# A nanobody on the helices of a CHASE3 domain-containing protein

The starting design was a nanobody set against a helical face of a CHASE3 domain-containing protein from Gammaproteobacteria. Every structure here was computed, and every binding outcome was inferred from those models without measurement.

Target: MSGVTETRLKVYQATALFSVLFALVGFSYNVWRLEVTEHNSNVREASFELLLQLAELEQVVYAAHYDRDLERGSPRDGWVKVGLINDLSGTCGEAVVASAAVLKAVWSSNWAQMAEQSSATDAVVTAIDDTRAEVRAVLSTLN

Starting nanobody: DVQLVESGGGLVQPGGSLRLSCAASESILDIRIMAWYRQGPGEQRELVAVINRREFAIYADSVKGRFTISRDNAKNMVYLLMSNLRPEDTAVYYCNRASRGPWGQGTQVTVSS

Backbone model:
Amino acid sequence: MSGVTETRLKVYQATALFSVLFALVGFSYNVWRLEVTEHNSNVREASFELLLQLAELEQVVYAAHYDRDLERGSPRDGWVKVGLINDLSGTCGEAVVASAAVLKAVWSSNWAQMAEQSSATDAVVTAIDDTRAEVRAVLSTLN
Amino acid sequence: DVQLVESGGGLVQPGGSLRLSCAASESILDIRIMAWYRQGPGEQRELVAVINRREFAIYADSVKGRFTISRDNAKNMVYLLMSNLRPEDTAVYYCNRASRGPWGQGTQVTVSS
């Protein structure tokens, strides 16, 4: 009779230990998943904003060059968007930072000529396209 | 992955010049951003120069006006022409696709009297 009671106690103790271990493993996994999800969410959010700003910058370039519309193609609006693109790039990794830095330099060198010179427009659009590609590459790694 | 091999480093006196080369294992026509980095003893790797596929280049402030990055798509080469070298330019220099992919062995540049 005593051996049966002692065996049941050992089984209960073992069951309790496994339950605690499973709970700790489950809790640890949930904490890890939350941290990964929050980082990816921040990167995804910055990436979507970057794509929007790049599209709006491209609209500024086309309005200035093809439409000859300095209201929609204001260089001041372009400078603001370039600045924001650079500020957001740090969240998305060094490849986006590098391409955004090139875009800023290309804009700085070409904004004054792009309304009249297609080569200046092409240089800015190429830099926009390169930055967009790097942002899309980051987004693809988050899946 | 594109393999990138750096070469052209060496010992040079202050004020001297060197041209570093970066040979790619595949065509670089589709590579949007190429860059040179350097890492001094006990320091973190830092960006030196970047070039895009239209050959527009930017430089770190510490090397602006002294270094020139270029690319030769026909030869699958990226170059860093370093002029007026200073002792603080002593480092291992690396070529990379804007910190994407594996780093090569680098090439040592030593500027010493």
């Amino acid at each position: 009779m005593s051996g049966v009671t002692e065996t049941r106690l050992k089984v209960y103790q073992a069951t309790a230990l496994f339950s605690v271990l499973f709970a700790l493993v489950g809790f640890s996994y949930n904490v890890w998943r939350l941290e990964v999800t929050e980082h990816n969410s921040n990167v995804r959010e910055a990436s979507f904003e970057l794509l929007l700003q790049l599209a709006e910058l491209e609209q500024v370039v086309y309005a200035a060059h093809y439409d000859r519309d300095l209201e929609r193609g204001s260089p001041r609006d372009g400078w603001v968007k370039v600045g924001l693109i650079n500020d957001l790039s740090g969240t998305c990794g060094e490849a986006v930072v590098a391409s955004a830095a090139v875009l800023k330099a290309v804009w700085s060198s070409n904004w004054a000529q792009m309304a009249e010179q297609s080569s200046a427009t092409d240089a800015v659009v190429t830099a926009i396209d390169d930055t967009r590609a790097e942002v899309r590459a980051v987004l693809s790694t988050l899946n | 992955d594109v393999q990138l091999v750096e070469s052209g480093g060496g010992l040079v006196q202050p004020g001297g010049s060197l041209r570093l080369s970066c040979a790619a294992s595949e065509s670089i026509l589709d590579i949007r951003i190429m860059a040179w980095y350097r890492q001094g003893p006990g320091e973190q790797r830092e960006l030196v120069a970047v070039i895009n596929r239209r050959e527009f280049a930017i430089y770190a402030d510490s090397v602006k006006g002294r270094f020139t990055i270029s690319r030769d798509n026909a030869k699958n080469m990226v170059y860093l022409l370093m002029s007026n070298l200073r002792p603080e330019d002593t480092a291992v220099y690396y070529c990379n696709r804007a910190s994407r992919g594996p780093w090569g062995q680098g090439t040592q540049v030593t500027v010493s009297s």

Residues are numbered sequentially along each chain, not by an antibody scheme. The nanobody's Ile33, Val50, Asn52, Phe56 and Ile58 covered a largely nonpolar stretch from target Ser99 to Ser109. Its Arg32 and Arg53 formed salt bridges with target Asp130, and its Arg54 lay over target Asp122, Ala123 and Thr126. CDR3 reached target Glu94, Ala95 and Glu134. Each variant was compared with the reference, the best design up to that point.

## The CDR2 and CDR3 contacts

I58V/S99G shortened CDR2 Ile58, which rested on target Ala101 and Val102, and removed the CDR3 Ser99 side chain, where the nanobody hydrogen-bonded to target Glu94. Predicted binding was stronger, and this variant became the reference. Val58 kept the same partners, Gly99 only grazed Glu94, and a backbone hydrogen bond appeared between nanobody Ala98 and target Ala95. Glycine may have let the loop settle closer, although neither mutation was tested alone.

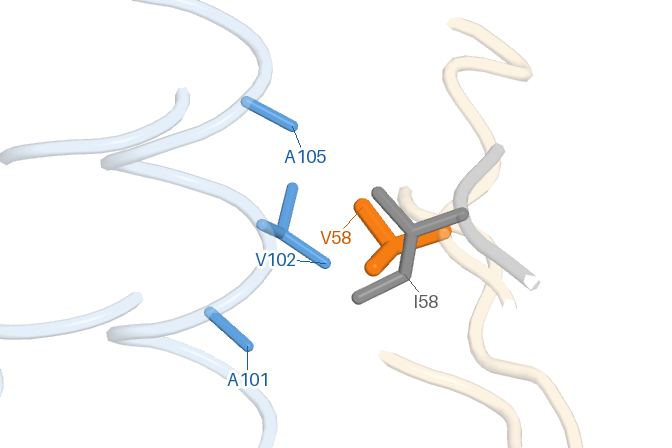
I58V beside target Ala101, Val102 and Ala105, with the old side chain gray, the new one orange and target residues blue. Dashes in these pictures mark polar contacts in a single prediction; a bond that most other predictions lack is treated as absent in the text.

R54S/G99H replaced the arginine lying across target Asp122, Ala123 and Thr126 and put a ring on the glycine near target Glu94. Predicted affinity was far lower, and no reliable bound arrangement emerged. Serine lacks arginine's reach and charge, while histidine may have crowded CDR3.

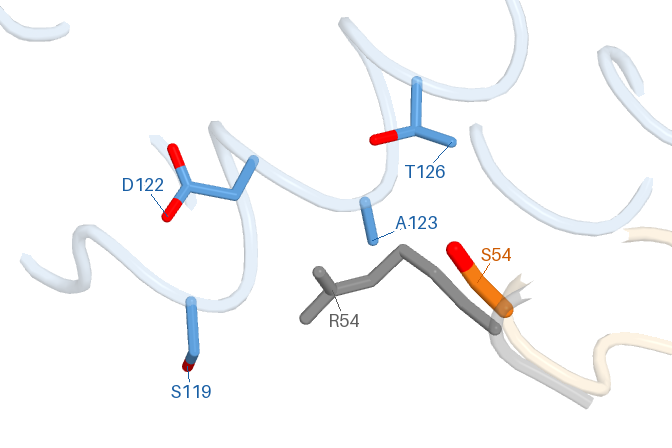
R54S with target Asp122, Ala123 and Thr126.

## The patch around target Val102

I33V/N52D trimmed CDR1 Ile33, which touched target Ser99, and charged CDR2 Asn52, which sat against target Val102. The pair was expected to hurt greatly, and the model could not place the nanobody with confidence. Burying a carboxylate against valine is costly because it gives up water without gaining a partner, though the shorter Val33 may also have mattered.

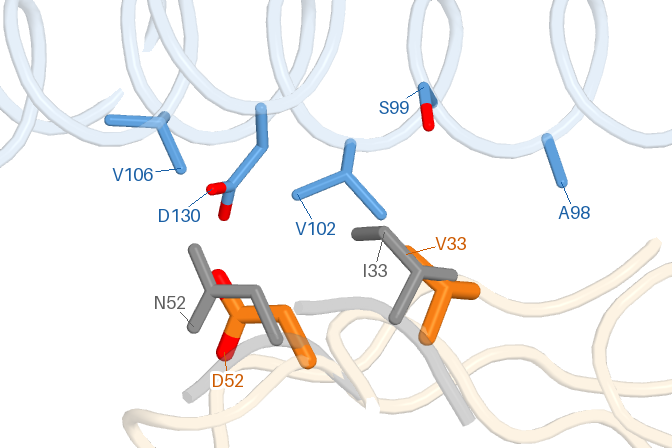
I33V/N52D with target Ser99, Val102 and Val106.

N52D/F56G combined the same substitution over target Val102 with removal of the phenyl ring resting on target Val106. This variant was far inferior by the score and had no dependable docking position. Glycine would leave Val106 uncovered, probably compounding any penalty from the charge.

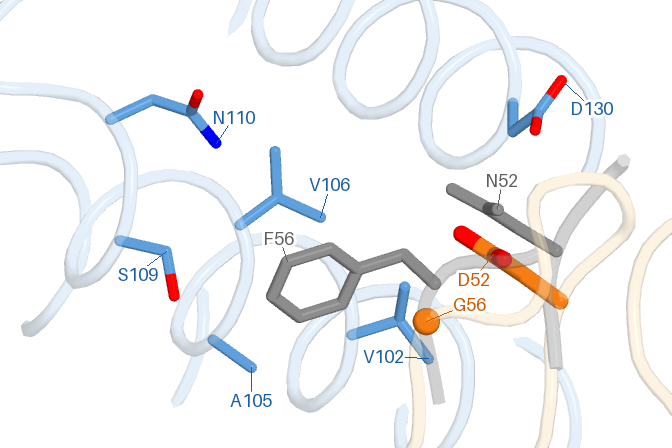
N52D/F56G with target Val102, Ala105 and Val106.

N52L/R53Y/F56L changed the residues on target Val102 and Val106, along with the arginine that touched target Thr126 and paired with Asp130. Predicted binding was much weaker. The nanobody shifted: Leu52 met Val106 and Ala123, Tyr53 hydrogen-bonded to Thr126, and Leu56 only brushed Asn110 and Ala123. Nanobody Ile33 and Arg32 found new contacts, but Arg32 left Asp130 and Ala133. The added packing apparently could not replace the salt bridges to Asp130.

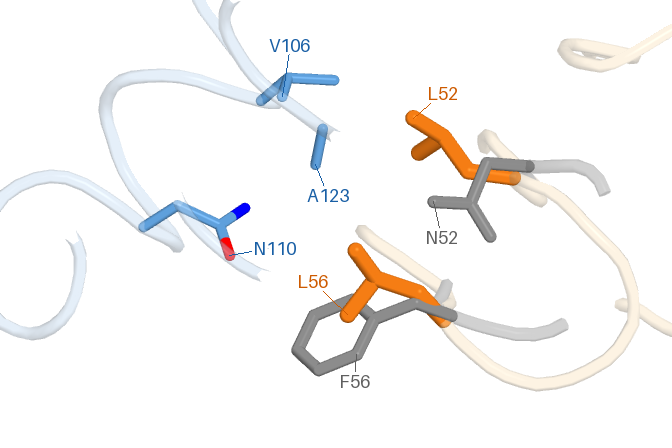
N52L/F56L with target Val106, Asn110 and Ala123, the old nanobody laid onto the new pose.

## CDR1 and CDR3

R32I/G99T removed the CDR1 arginine that paired with target Asp130 and touched Ala133, and added a branched side chain near target Glu94. Predicted affinity fell sharply, and the complex could not be modelled confidently. Isoleucine cannot form a salt bridge, and threonine would restrict a backbone that glycine left flexible, so either could have been responsible.

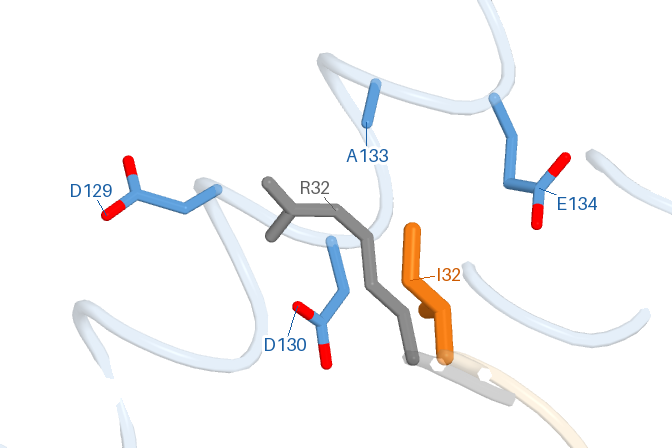
R32I with target Asp130, Ala133 and Glu134.

I33L/A98V reshaped the CDR1 residue on target Ser99 and enlarged the CDR3 alanine that lay against, and hydrogen-bonded to, target Ala95. The combination was expected to help and was carried forward as the reference. Leu33 touched target Ala98 as well as Ser99, while Val98 spanned target Glu94, Ala95 and Ala98. Framework Tyr37 gained a hydrogen bond to Glu94, although nanobody Arg100 lost its salt bridge with target Glu134. Small target side chains probably left room for this fuller nonpolar packing.

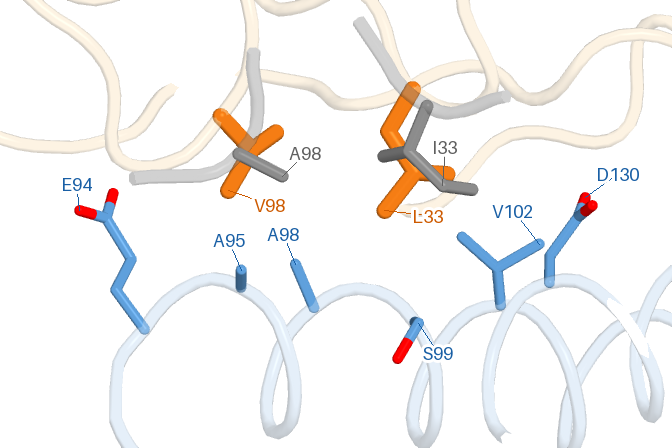
I33L/A98V with target Glu94, Ala95, Ala98 and Ser99.

## The CDR2 tip and its surroundings

R54K/G101E exchanged the arginine over target Asp122, Ala123 and Thr126 for lysine and altered a CDR3 glycine with no lasting target contact. Predicted affinity was essentially unchanged, so the reference stood. Lys54 touched only Thr126, Glu101 found no steady partner, and nanobody Val98 lost touch with target Ala98. Lysine's similar length and charge may have made it an adequate substitute.

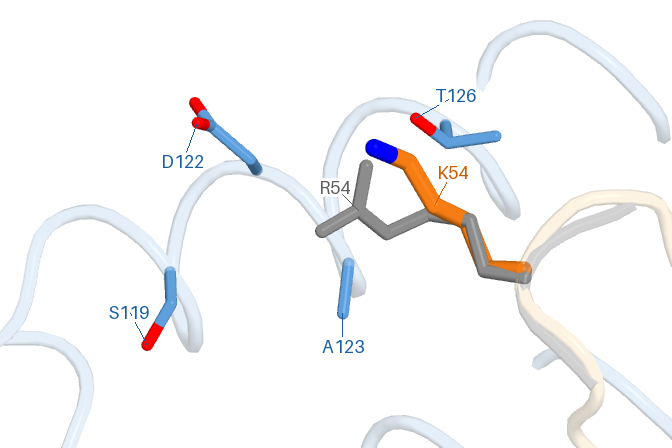
R54K with target Asp122, Ala123 and Thr126.

N52F/R54I/V98K altered the asparagine on target Val102, the arginine beside target Asp122, and the valine spanning target Glu94, Ala95 and Ala98. By the score, this variant was far inferior, and its placement was uncertain. Phenylalanine may have been too bulky, isoleucine removed a charge near an acid, and lysine brought one into snug nonpolar packing. Their effects could not be separated.

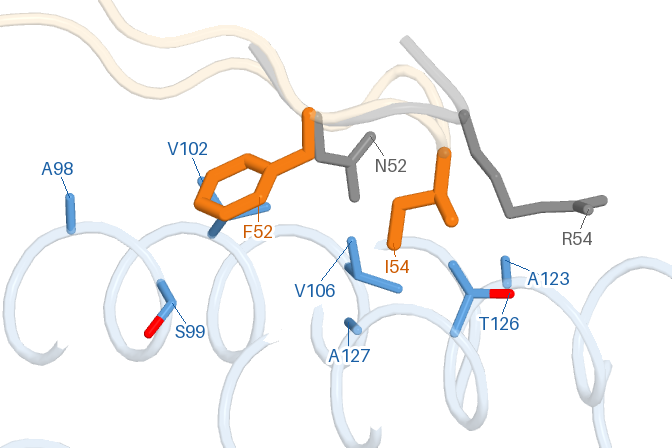
N52F/R54I with target Val102, Val106, Ala123 and Thr126, the variant laid onto the earlier pose.

R53D/G99L reversed the charge facing target Asp130 and enlarged the glycine beside target Glu94. Much weaker binding was predicted, with no trustworthy pose. Asp53 would be expected to repel Asp130. Leucine, like histidine and threonine before it, may have fitted poorly at nanobody position 99, though each came with the loss of an arginine.

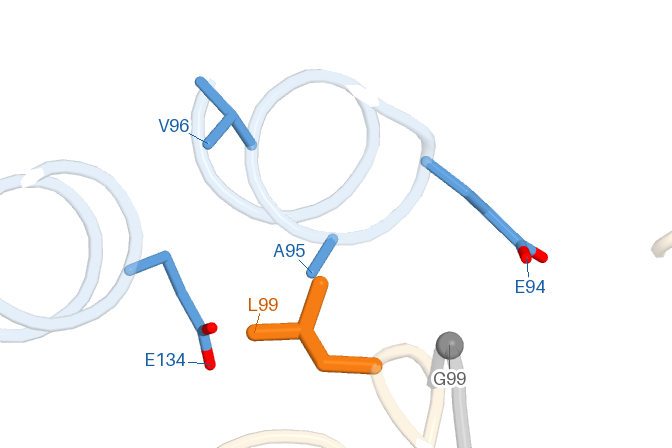
G99L with target Glu94, Ala95 and Glu134, the variant laid onto the earlier pose.

R54V/A57M shortened the side chain over target Asp122, Ala123 and Thr126 and lengthened a CDR2 alanine that grazed target Ala105. Predicted affinity was lower. Val54 scarcely reached Thr126, Met57 made no firmer contact with Ala105, and nanobody Val50 came away from target Val102. The variant seemed to surrender reach and charge for nothing in return.

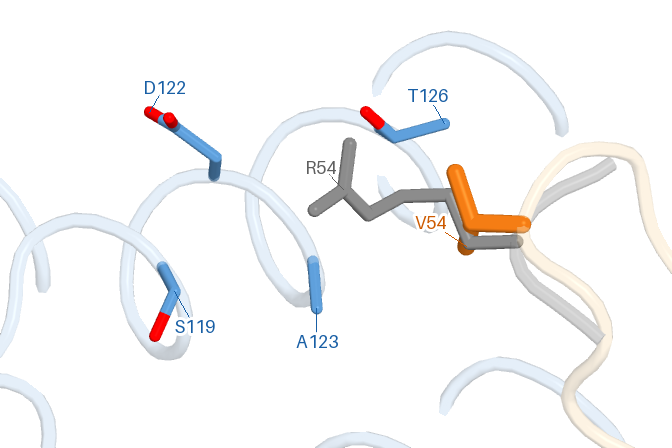
R54V with target Asp122, Ala123 and Thr126.

R53S/R54D removed both CDR2 arginines, one paired with target Asp130 and the other covering target Asp122, Ala123 and Thr126. These mutations were expected to hurt. Both new residues merely skimmed the helix, and nanobody Tyr37 and Val98 lost their contacts with target Glu94. Short side chains lacking positive charge probably suited this acidic surface poorly.

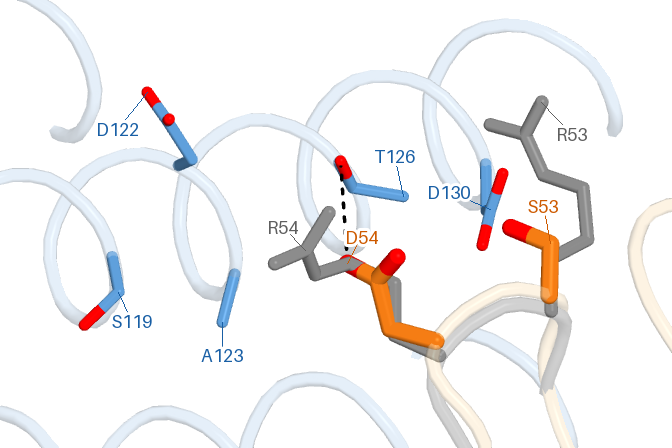
R53S/R54D with target Asp122, Thr126 and Asp130.

L29S/R54K/R100Y placed lysine where arginine covered target Asp122, Ala123 and Thr126, and changed CDR1 Leu29 and CDR3 Arg100, neither then in steady contact with the target. The variant was superior by the score and became the reference. Lys54 formed a salt bridge with Asp122 and rested on Thr126, while Ser29 and Tyr100 stayed unengaged. The bridge may have helped, but R54K had brought no gain alongside G101E, so indirect effects of the other mutations remained possible.

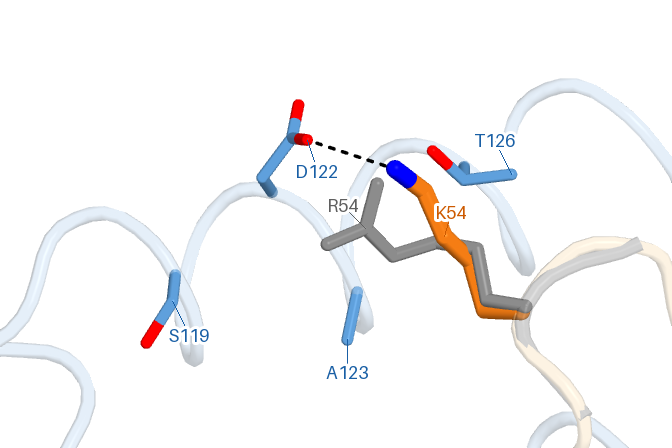
R54K with target Ser119, Asp122, Ala123 and Thr126.

## The contacts around target Asp130 and Val106

R32Y/F56L replaced the arginine that now paired with target Glu134 while touching Asp130 and Ala133, and the phenylalanine on target Val106 and Ala123. Predicted binding weakened greatly, and no convincing complex was found. Tyrosine could not supply the positive charge, and leucine may have covered the nonpolar patch less well than a flat ring.

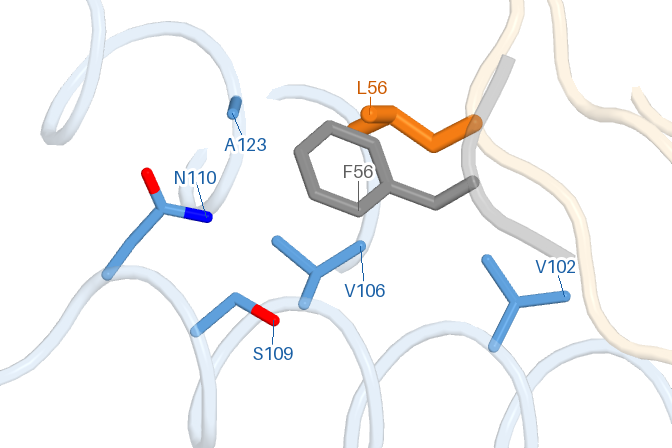
F56L with target Val102, Val106 and Ala123.

R53S/A57L removed the arginine paired with target Asp130 and enlarged the alanine at the edge of target Ala105. Predicted affinity was far lower. Ser53 hardly met target Thr126, and Leu57 only grazed Ala105. Nanobody Arg32 switched from Glu134 to Asp130, Leu33 lost target Ala98, and Tyr37 lost its hydrogen bond to Glu94. The missing salt bridge plausibly contributed, but the contacts did not explain why the drop exceeded that of R53S/R54D.

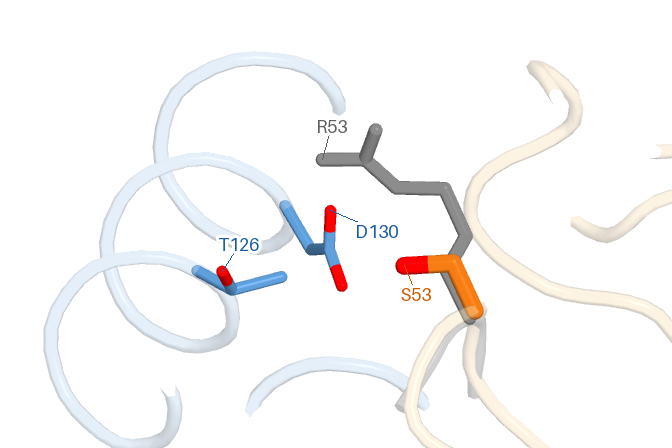
R53S with target Thr126 and Asp130.

## The assembled interface

The best design overall carried L29S/I33L/R54K/I58V/A98V/S99G/R100Y. Its predicted binding was far stronger than that of the start, and its interface was modelled with confidence.

Final nanobody: DVQLVESGGGLVQPGGSLRLSCAASESISDIRLMAWYRQGPGEQRELVAVINRKEFAVYADSVKGRFTISRDNAKNMVYLLMSNLRPEDTAVYYCNRVGYGPWGQGTQVTVSS

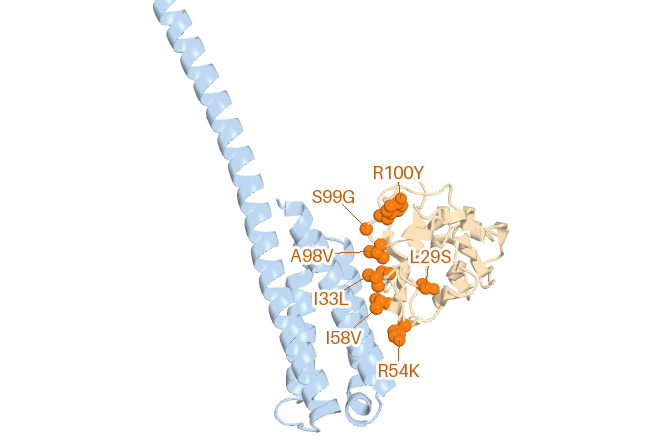
The final complex, with the target pale blue, the nanobody pale orange and side chains that differ from the start as orange spheres.

The predictions favored long, positively charged side chains along the target's acidic helix: nanobody Arg32 toward Glu134 and Asp130, Arg53 toward Asp130, and lysine or arginine at position 54 beside Asp122. On the neighboring helix they favored closely fitted, uncharged residues: Leu33 on target Ala98 and Ser99, Asn52 and Val58 on Val102, Phe56 on Val106, and Val98 over Glu94, Ala95 and Ala98. Framework Tyr37 supplied a hydrogen bond to target Glu94.

Because mutations always came in groups, the cautions for single positions were inferences. The predictions argued against removing positive charge at nanobody positions 32, 53 or 54, adding charge or bulk at 52, putting lysine at 98, giving up the ring at 56, or enlarging Ala57 or Gly99.